Client: What part of this DUF4325 domain-containing protein from Gammaproteobacteria does my nanobody cover?

Target: MLKIKAFDLVGKNAISMQSGTKLNDAISTALLKGEVVEIDFSGVSLYASPFFNASVGILLKDISIDDLLERMKIINCNDIGISLLNTVIQNAISYYSGQNNITDTLNKHEG

Starting nanobody: QVQLQESGGGLVMTGGSLRLSCAVSGRTDIIFHFAWFRQAPGKEREFVSGMRTIGGKTYSADSVKDRFTISRDKTKNTVYLQMNSLKPEDTAVYYCAADKSFYRGAIYNPEAQDYWGQGTQVTVSS

In silico complex, binder last:
């Protein structure tokens, strides 16, 4: 199990694509090989979607959601970060799982 | 922040069916799993069935996997447990639970749940 302290990589502000790439660089190889990774967000206080898009969302290009949920453990992330992560993951699944078109989304809303 | 309220429990004959409902209120954007647990008198609370909010994959204890089905209606903000082919051994208080853990292992662990309902009694008679 690889253990990563996000604070050591990005400091208190997990808000930019650049900081997201730093985390991705630390975890992606292990995750792609099937290793379990624990990411500890202690000390991180601010979050934004560009961080999670670049750190985690991009992994769904090459790792299934089932595998990601088995391999990636996130601890000590506050509710804002959790909410953003949930949104980022759902958007990434839609984007990579066949590039769902706008018509499918509208039909679900009207249905 | 998140409130869970179960309903639909009651008395049912062996072989019968019940559908439990769990009304979810508050912010659900932080919830990764919904689950049903149950507790029979004198026993520990045990996992019954659960689902992850991302993609809707479901998980069930071996003892119920062919008989119970968890589902969710996002438009009604309600989680269901359809219980078929009920047995006296299914008699318990059933609890709806939710957790904020990204990791799937949390869904099975009562101590990892962040929110609990008050429970609804299911009694299966012969």
């Amino acid at each position: 199990m690889l253990k990563i302290k996000a604070f050591d990589l990005v400091g208190k502000n997990a808000i930019s694509m650049q900081s997201g790439t730093k985390l991705n660089d630390a975890i992606s190889t292990a995750l792609l090989k099937g290793e379990v990774v624990e990411i500890d967000f202690s000390g991180v206080s601010l979050y934004a979607s560009p961080f999670f898009n670049a750190s985690v969302g991009i992994l769904l290009k090459d790792i299934s959601i089932d595998d990601l949920l088995e391999r990636m453990k996130i601890i000590n992330c506050n509710d804002i970060g959790i909410s953003l992560l949930n949104t980022v993951i759902q958007n990434a699944i839609s984007y990579y799982s066949g590039q769902n078109n706008i018509t499918d989304t509208l039909n679900k809303h009207e249905g | 922040q998140v409130q869970l309220q179960e309903s639909g429990g009651g008395l049912v004959m062996t072989g019968g069916s019940l559908r439990l409902s769990c009304a979810v209120s508050g912010r659900t954007d932080i919830i990764f799993h919904f689950a049903w647990f149950r507790q029979a008198p004198g026993k520990e609370r045990e996992f019954v069935s659960g689902m992850r909010t991302i993609g809707g994959k479901t998980y069930s204890a071996d003892s119920v996997k062919d008989r119970f089905t968890i589902s969710r209606d996002k438009t009604k903000n309600t989680v269901y447990l359809q219980m078929n082919s009920l047995k006296p051994e299914d008699t318990a208080v059933y609890y709806c639970a939710a957790d904020k853990s990204f990791y799937r292992g949390a869904i099975y662990n009562p101590e990892a749940q962040d929110y609990w309902g008050q429970g609804t009694q299911v009694t299966v008679s012969s």

Consultant: A mostly helical surface with an adjoining strand, where hydrophobic side chains lie among acidic and polar ones. All structures and outcomes here are computed predictions, not assay measurements. Numbering is sequential along each chain, rather than by an antibody scheme. Each design is compared with the parent sequence, meaning the best so far.

Client: Does R104L make this nanobody a better binder?

Consultant: Yes, it is predicted to, and it joins the parent sequence. In CDR3, Arg104 forms a salt bridge with target Glu70. Leucine gives that up, keeps the backbone hydrogen bond to target Leu69 and now packs against that residue. The hydrophobic contact may be worth more than the charge pair.

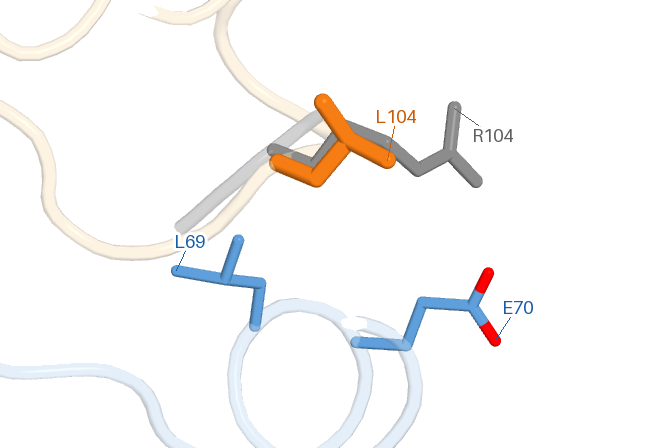
R104L beside target Leu69 and Glu70, with the old side chain gray, the new one orange and target residues blue. Only one of the repeated predictions is pictured each time, with dashes for its possible hydrogen bonds; the text follows the consensus of the predictions, so the two can differ.

Client: Would you expect H33Y to loosen its hold?

Consultant: No, the predicted hold tightens, so Tyr33 is carried forward. In CDR1, His33 has no steady target contact, and tyrosine only grazes target Leu69. So little contact hardly explains the gain.

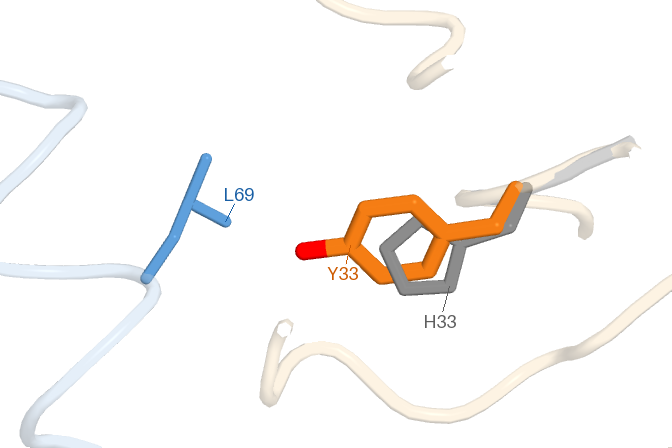
H33Y with target Leu69.

Client: Is the binder improved by D29T?

Consultant: It appears not; predicted binding worsens sharply. Like Asp29 in CDR1, threonine hydrogen-bonds to target Ser83 and, through the backbone, to Asn86. The contacts don't explain the decline, though aspartate's charge or shape may matter.

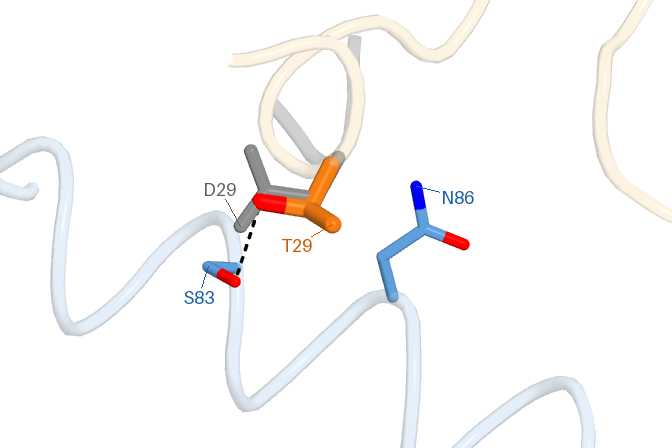
D29T with target Ser83 and Asn86.

Client: Is the A112G variant an improvement over the parent sequence?

Consultant: No, it's predicted to be on par, so Ala112 stays. Neither residue at this CDR3 position makes steady contact with the target.

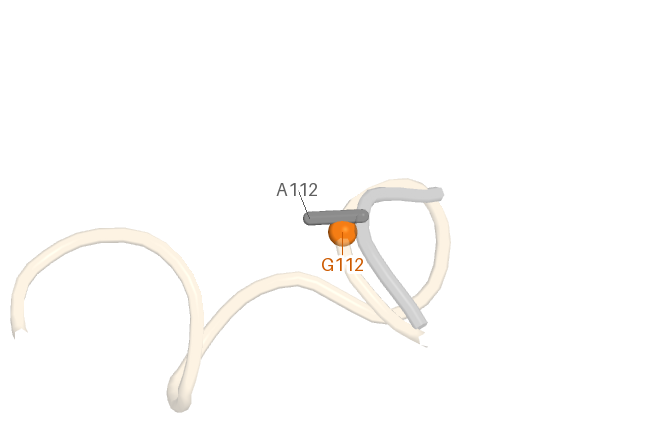
A112G, with no target residue close enough to draw.

Client: Should I expect Y103I/L104Y to boost binding?

Consultant: No, expect a steep decline. In the parent's CDR3, Tyr103 rests against target Glu70 and Lys73, and Leu104 against Leu69. The variant has no reliably predicted binding position, so I can neither describe new contacts nor blame one replacement.

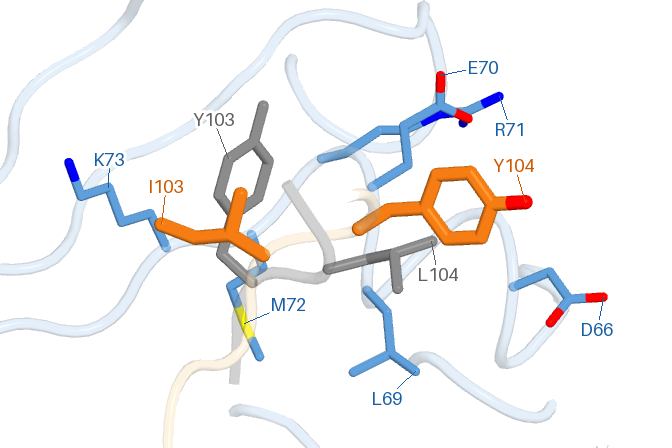
Y103I/L104Y with target Asp66 and the stretch from Leu69 to Lys73.

Client: Is N109R harmful or helpful to the complex?

Consultant: Neither; it's roughly neutral in the predictions and isn't kept. Asparagine and arginine both lack steady target contact at this CDR3 position, so the added charge finds no partner there.

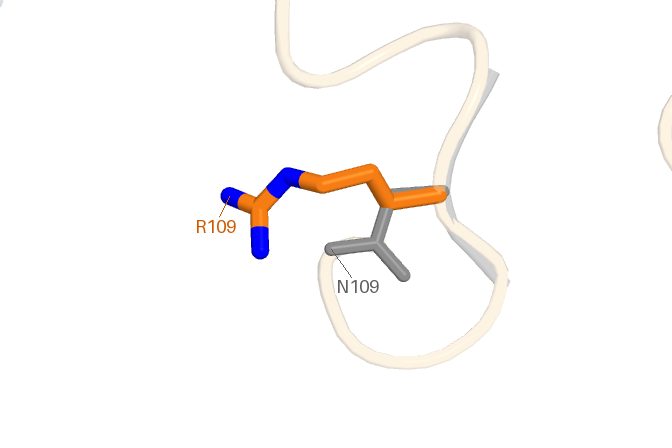
N109R, with no target residue near enough to show.

Client: Does A106S/E111D make it a better binder?

Consultant: Yes, predicted binding improves, and both replacements enter the parent sequence. Neither CDR3 position has steady target contact before or after. An effect on loop shape is conceivable, but the contacts offer no explanation, and neither replacement can be credited alone.

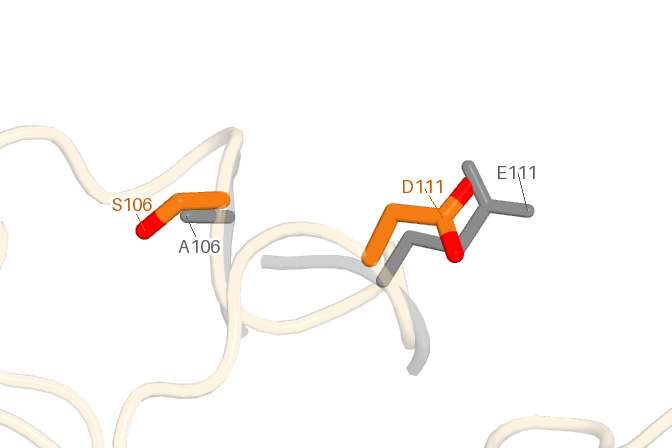
A106S/E111D, with no target residue in drawing range.

Client: Would you expect I31D to loosen the hold?

Consultant: Yes, the modelled hold loosens greatly. Ile31 in CDR1 only brushes target Asn86, as does aspartate. Elsewhere, binder Leu104 gains contact with target Glu70, while Tyr103 loses the contact it has with target Met72 in the current parent. Perhaps isoleucine matters indirectly, by supporting its loop.

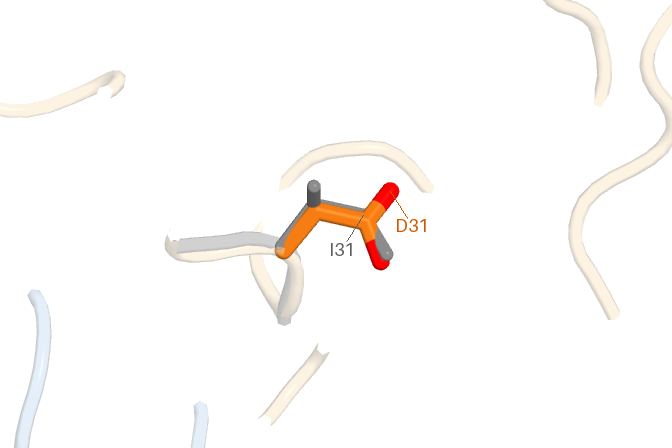
I31D, with no target residue close enough to draw.

Client: Is the binder improved by L104P?

Consultant: It appears not; predicted binding is far worse. Proline packs against target Glu70 and Lys73, but loses both the packing and the backbone hydrogen bond with Leu69. It has no amide hydrogen to donate and restricts the backbone, which may explain this. Binder Lys57 also loses its salt bridge to target Asp66, and a new backbone bond from binder Phe102 to target Ile74 apparently doesn't compensate.

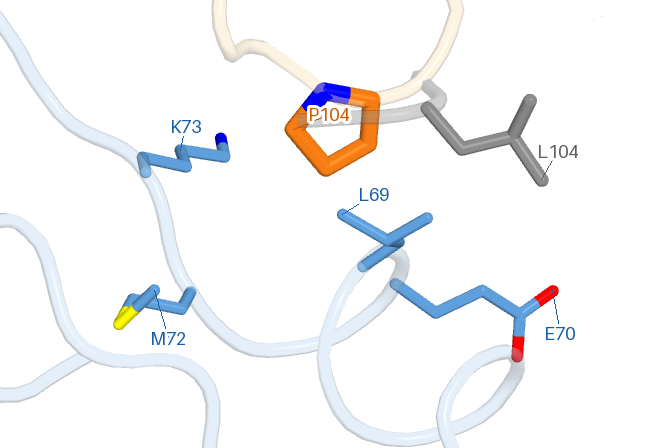
L104P with target Leu69, Glu70, Met72 and Lys73.

Client: Is the Y33F/F102Y variant an improvement over the parent sequence?

Consultant: No, it's predicted to be a long step backward. Position 33 still just grazes target Leu69. Phe102 in CDR3 sits among target Leu68, Leu69, Met72, Leu85 and Ile89, and tyrosine trades Leu68 for Ile74. A hydroxyl may be unwelcome in such greasy surroundings, but the one removed from binder position 33 could matter too.

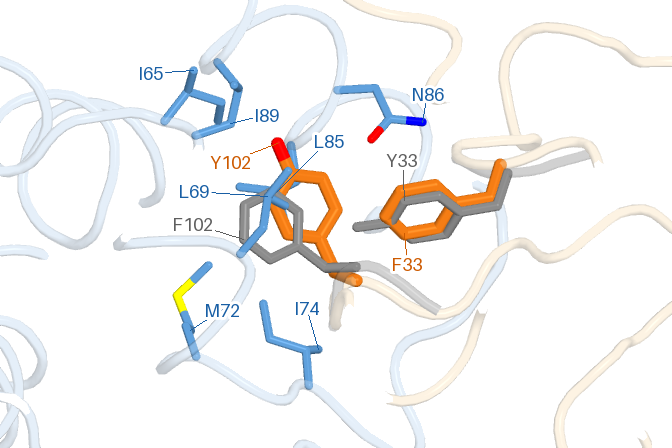
Y33F/F102Y with target residues including Leu69, Met72, Ile74, Leu85 and Ile89.

Client: Should I expect I54F/L104R to boost binding?

Consultant: No, expect a large decline. Ile54 in CDR2 packs against target Ile89, whereas phenylalanine meets Ile65, Leu69, Gln90 and Ile93 instead. Arg104 keeps the contacts with target Leu69 and restores the Glu70 salt bridge. More contacts need not mean a better fit. Arginine's poorer showing earlier suggests it contributes, but phenylalanine's share is unknown.

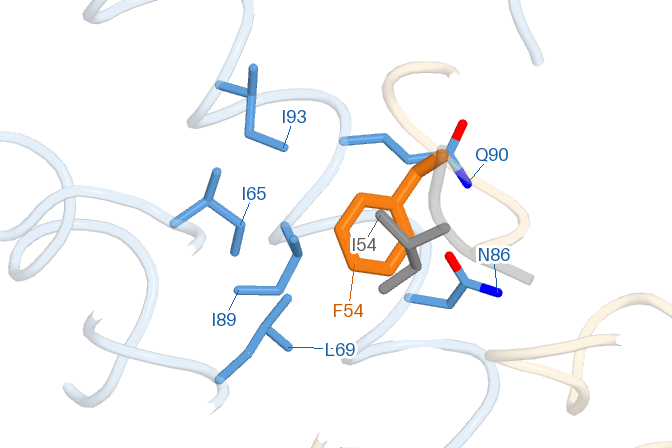
I54F with target residues including Ile65, Leu69, Ile89, Gln90 and Ile93.

Client: Is F102L harmful or helpful to the complex?

Consultant: Harmful, according to the predictions. Leucine keeps target Leu69, Met72 and Leu85 and picks up Ile74, but loses Leu68 and Ile89. Being hydrophobic seems insufficient here; phenylalanine's larger ring probably spans the patch better.

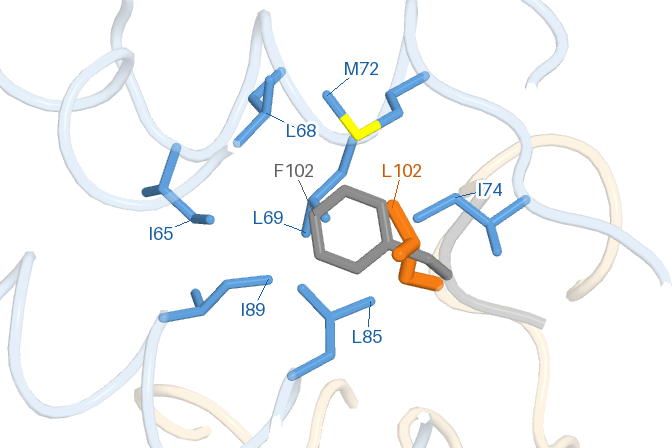
F102L with target residues including Leu68, Leu69, Met72, Ile74, Leu85 and Ile89.

Client: Does R52K make it a better binder?

Consultant: No, a much worse one by prediction. Both residues at this CDR2 position form a salt bridge with target Asp66 and lean on Leu69, although binder Tyr103 now loses target Met72. The cause isn't clear from that; arginine's broad guanidinium group may offer hydrogen-bond geometry that lysine cannot match.

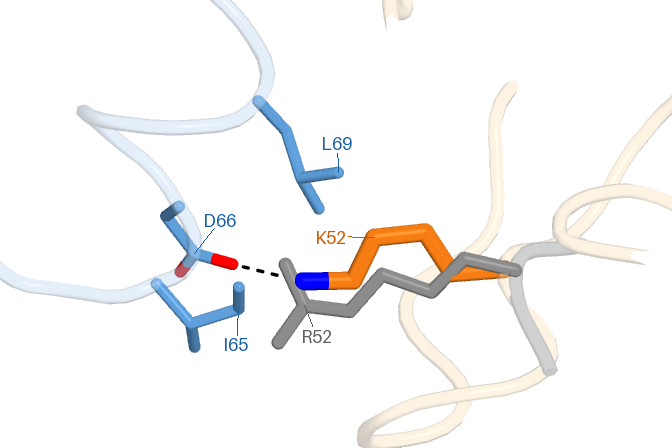
R52K with target Ile65, Asp66 and Leu69.

Client: Would you expect I31N to loosen the hold?

Consultant: Yes, it's predicted to loosen considerably. Asparagine, like isoleucine, scarcely reaches target Asn86, so direct contacts explain little. Since neutral asparagine and charged aspartate both fare badly, I suspect the loss of isoleucine's branched hydrophobic bulk more than charge.

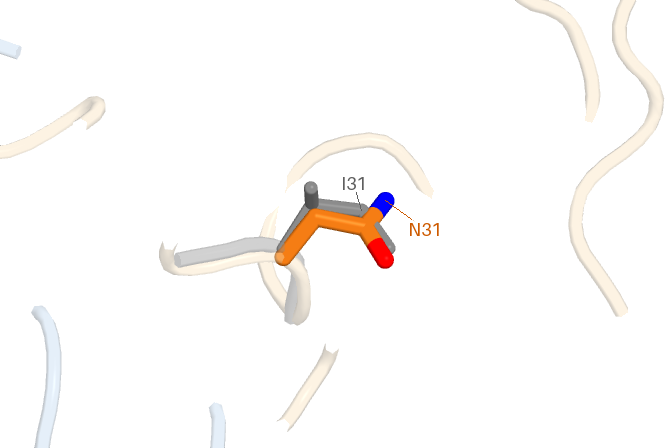
I31N, with no target residue near enough to show.

Client: Is the binder improved by Y103D?

Consultant: It appears not; computed binding falls a long way. Tyrosine lies across target Glu70, Met72 and Lys73. Aspartate gains a salt bridge to Lys73 but loses the other two contacts, suggesting that one charge pair cannot replace the ring's broad packing.

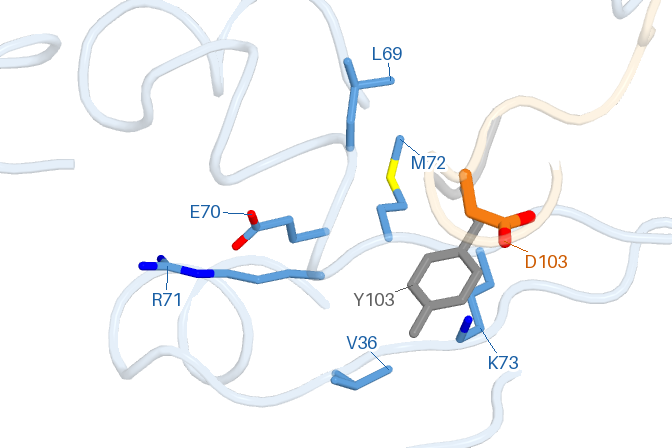
Y103D with target residues including Glu70, Met72 and Lys73.

Client: Is the D29L variant an improvement over the parent sequence?

Consultant: No, it's a major step backward in the predictions. Leucine keeps the backbone bond to target Asn86 but loses the hydrogen bond to Ser83, and binder Ile30 loses contact with that serine too. Threonine keeps both bonds and still fares badly, so something more specific to aspartate seems to count.

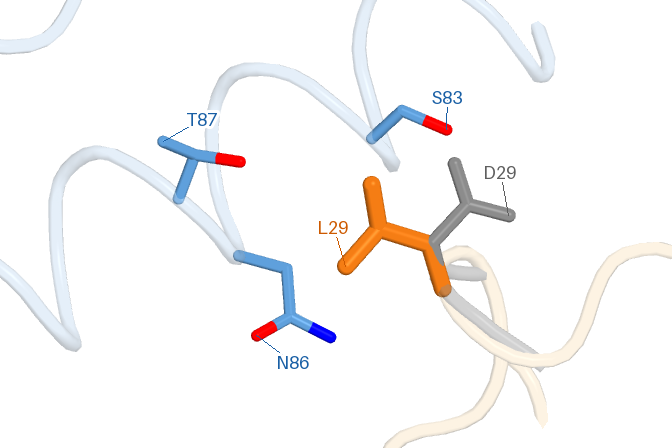
D29L with target Ser83, Asn86 and Thr87.

Client: Should I expect I30E/L104F to boost binding?

Consultant: No, expect a severe decline. In the parent, Ile30 of CDR1 packs against target Asp79, Ile82 and Ser83, and Leu104 against Leu69. The variant's placement is too uncertain to read contacts from. Glutamate might be repelled by Asp79, or phenylalanine might fit poorly; this design can't separate them.

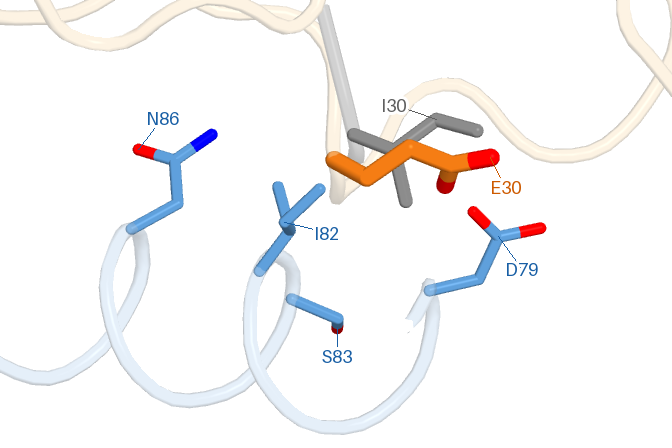
I30E with target Asp79, Ile82, Ser83 and Asn86.

Client: Is Y103G harmful or helpful to the complex?

Consultant: Very harmful, as modelled. Tyrosine's packing on target Glu70, Met72 and Lys73 gives way to faint contact with Leu69 and Met72. Binder Leu104 also stops packing on target Leu69, and Phe32 on Leu85. Glycine removes the ring and adds flexibility, which may unsettle the neighbouring contacts.

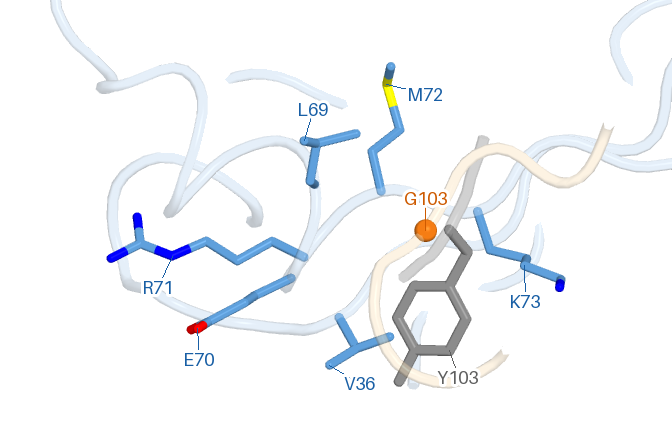
Y103G with target Val36 and the stretch from Leu69 to Lys73.

Client: Which design is best overall?

Consultant: The one carrying H33Y/A106S/R104L/E111D. It is predicted to bind far better than the starting nanobody, with a confidently modelled interface.

Final nanobody: QVQLQESGGGLVMTGGSLRLSCAVSGRTDIIFYFAWFRQAPGKEREFVSGMRTIGGKTYSADSVKDRFTISRDKTKNTVYLQMNSLKPEDTAVYYCAADKSFYLGSIYNPDAQDYWGQGTQVTVSS

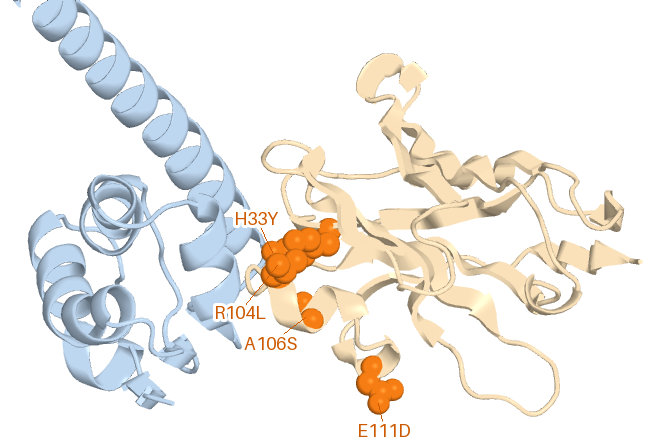
The whole final complex, with the target pale blue, the binder pale orange and side chains that differ from the start as orange spheres.

Client: So what does this target want from a binder?

Consultant: The predictions favor hydrophobic packing from CDR3: Phe102 in the target patch of Leu68, Leu69, Met72, Leu85 and Ile89, Tyr103 across target Glu70, Met72 and Lys73, and Leu104 against target Leu69 with its backbone hydrogen bond intact. Around these, they favor Arg52 at target Asp66 and Asp29 at target Ser83 and Asn86. Binder Ile31, Tyr33 and the Ser106/Asp111 pair are also preferred, despite little or no contact.

The final model also has salt bridges from binder Lys57 and Lys100 to target Asp66 and Asp79, and packing from binder Ile30, Phe32 and Ile54 along the target's Asp79 to Ile89 stretch, though none of these is tested alone.

On the binder, the predictions argue against smaller side chains at 102 or 103, proline at 104, polar residues at 31 and trading packing for a salt bridge. Even keeping the same contacts, as with Thr29 or Lys52, can cost a great deal of predicted binding.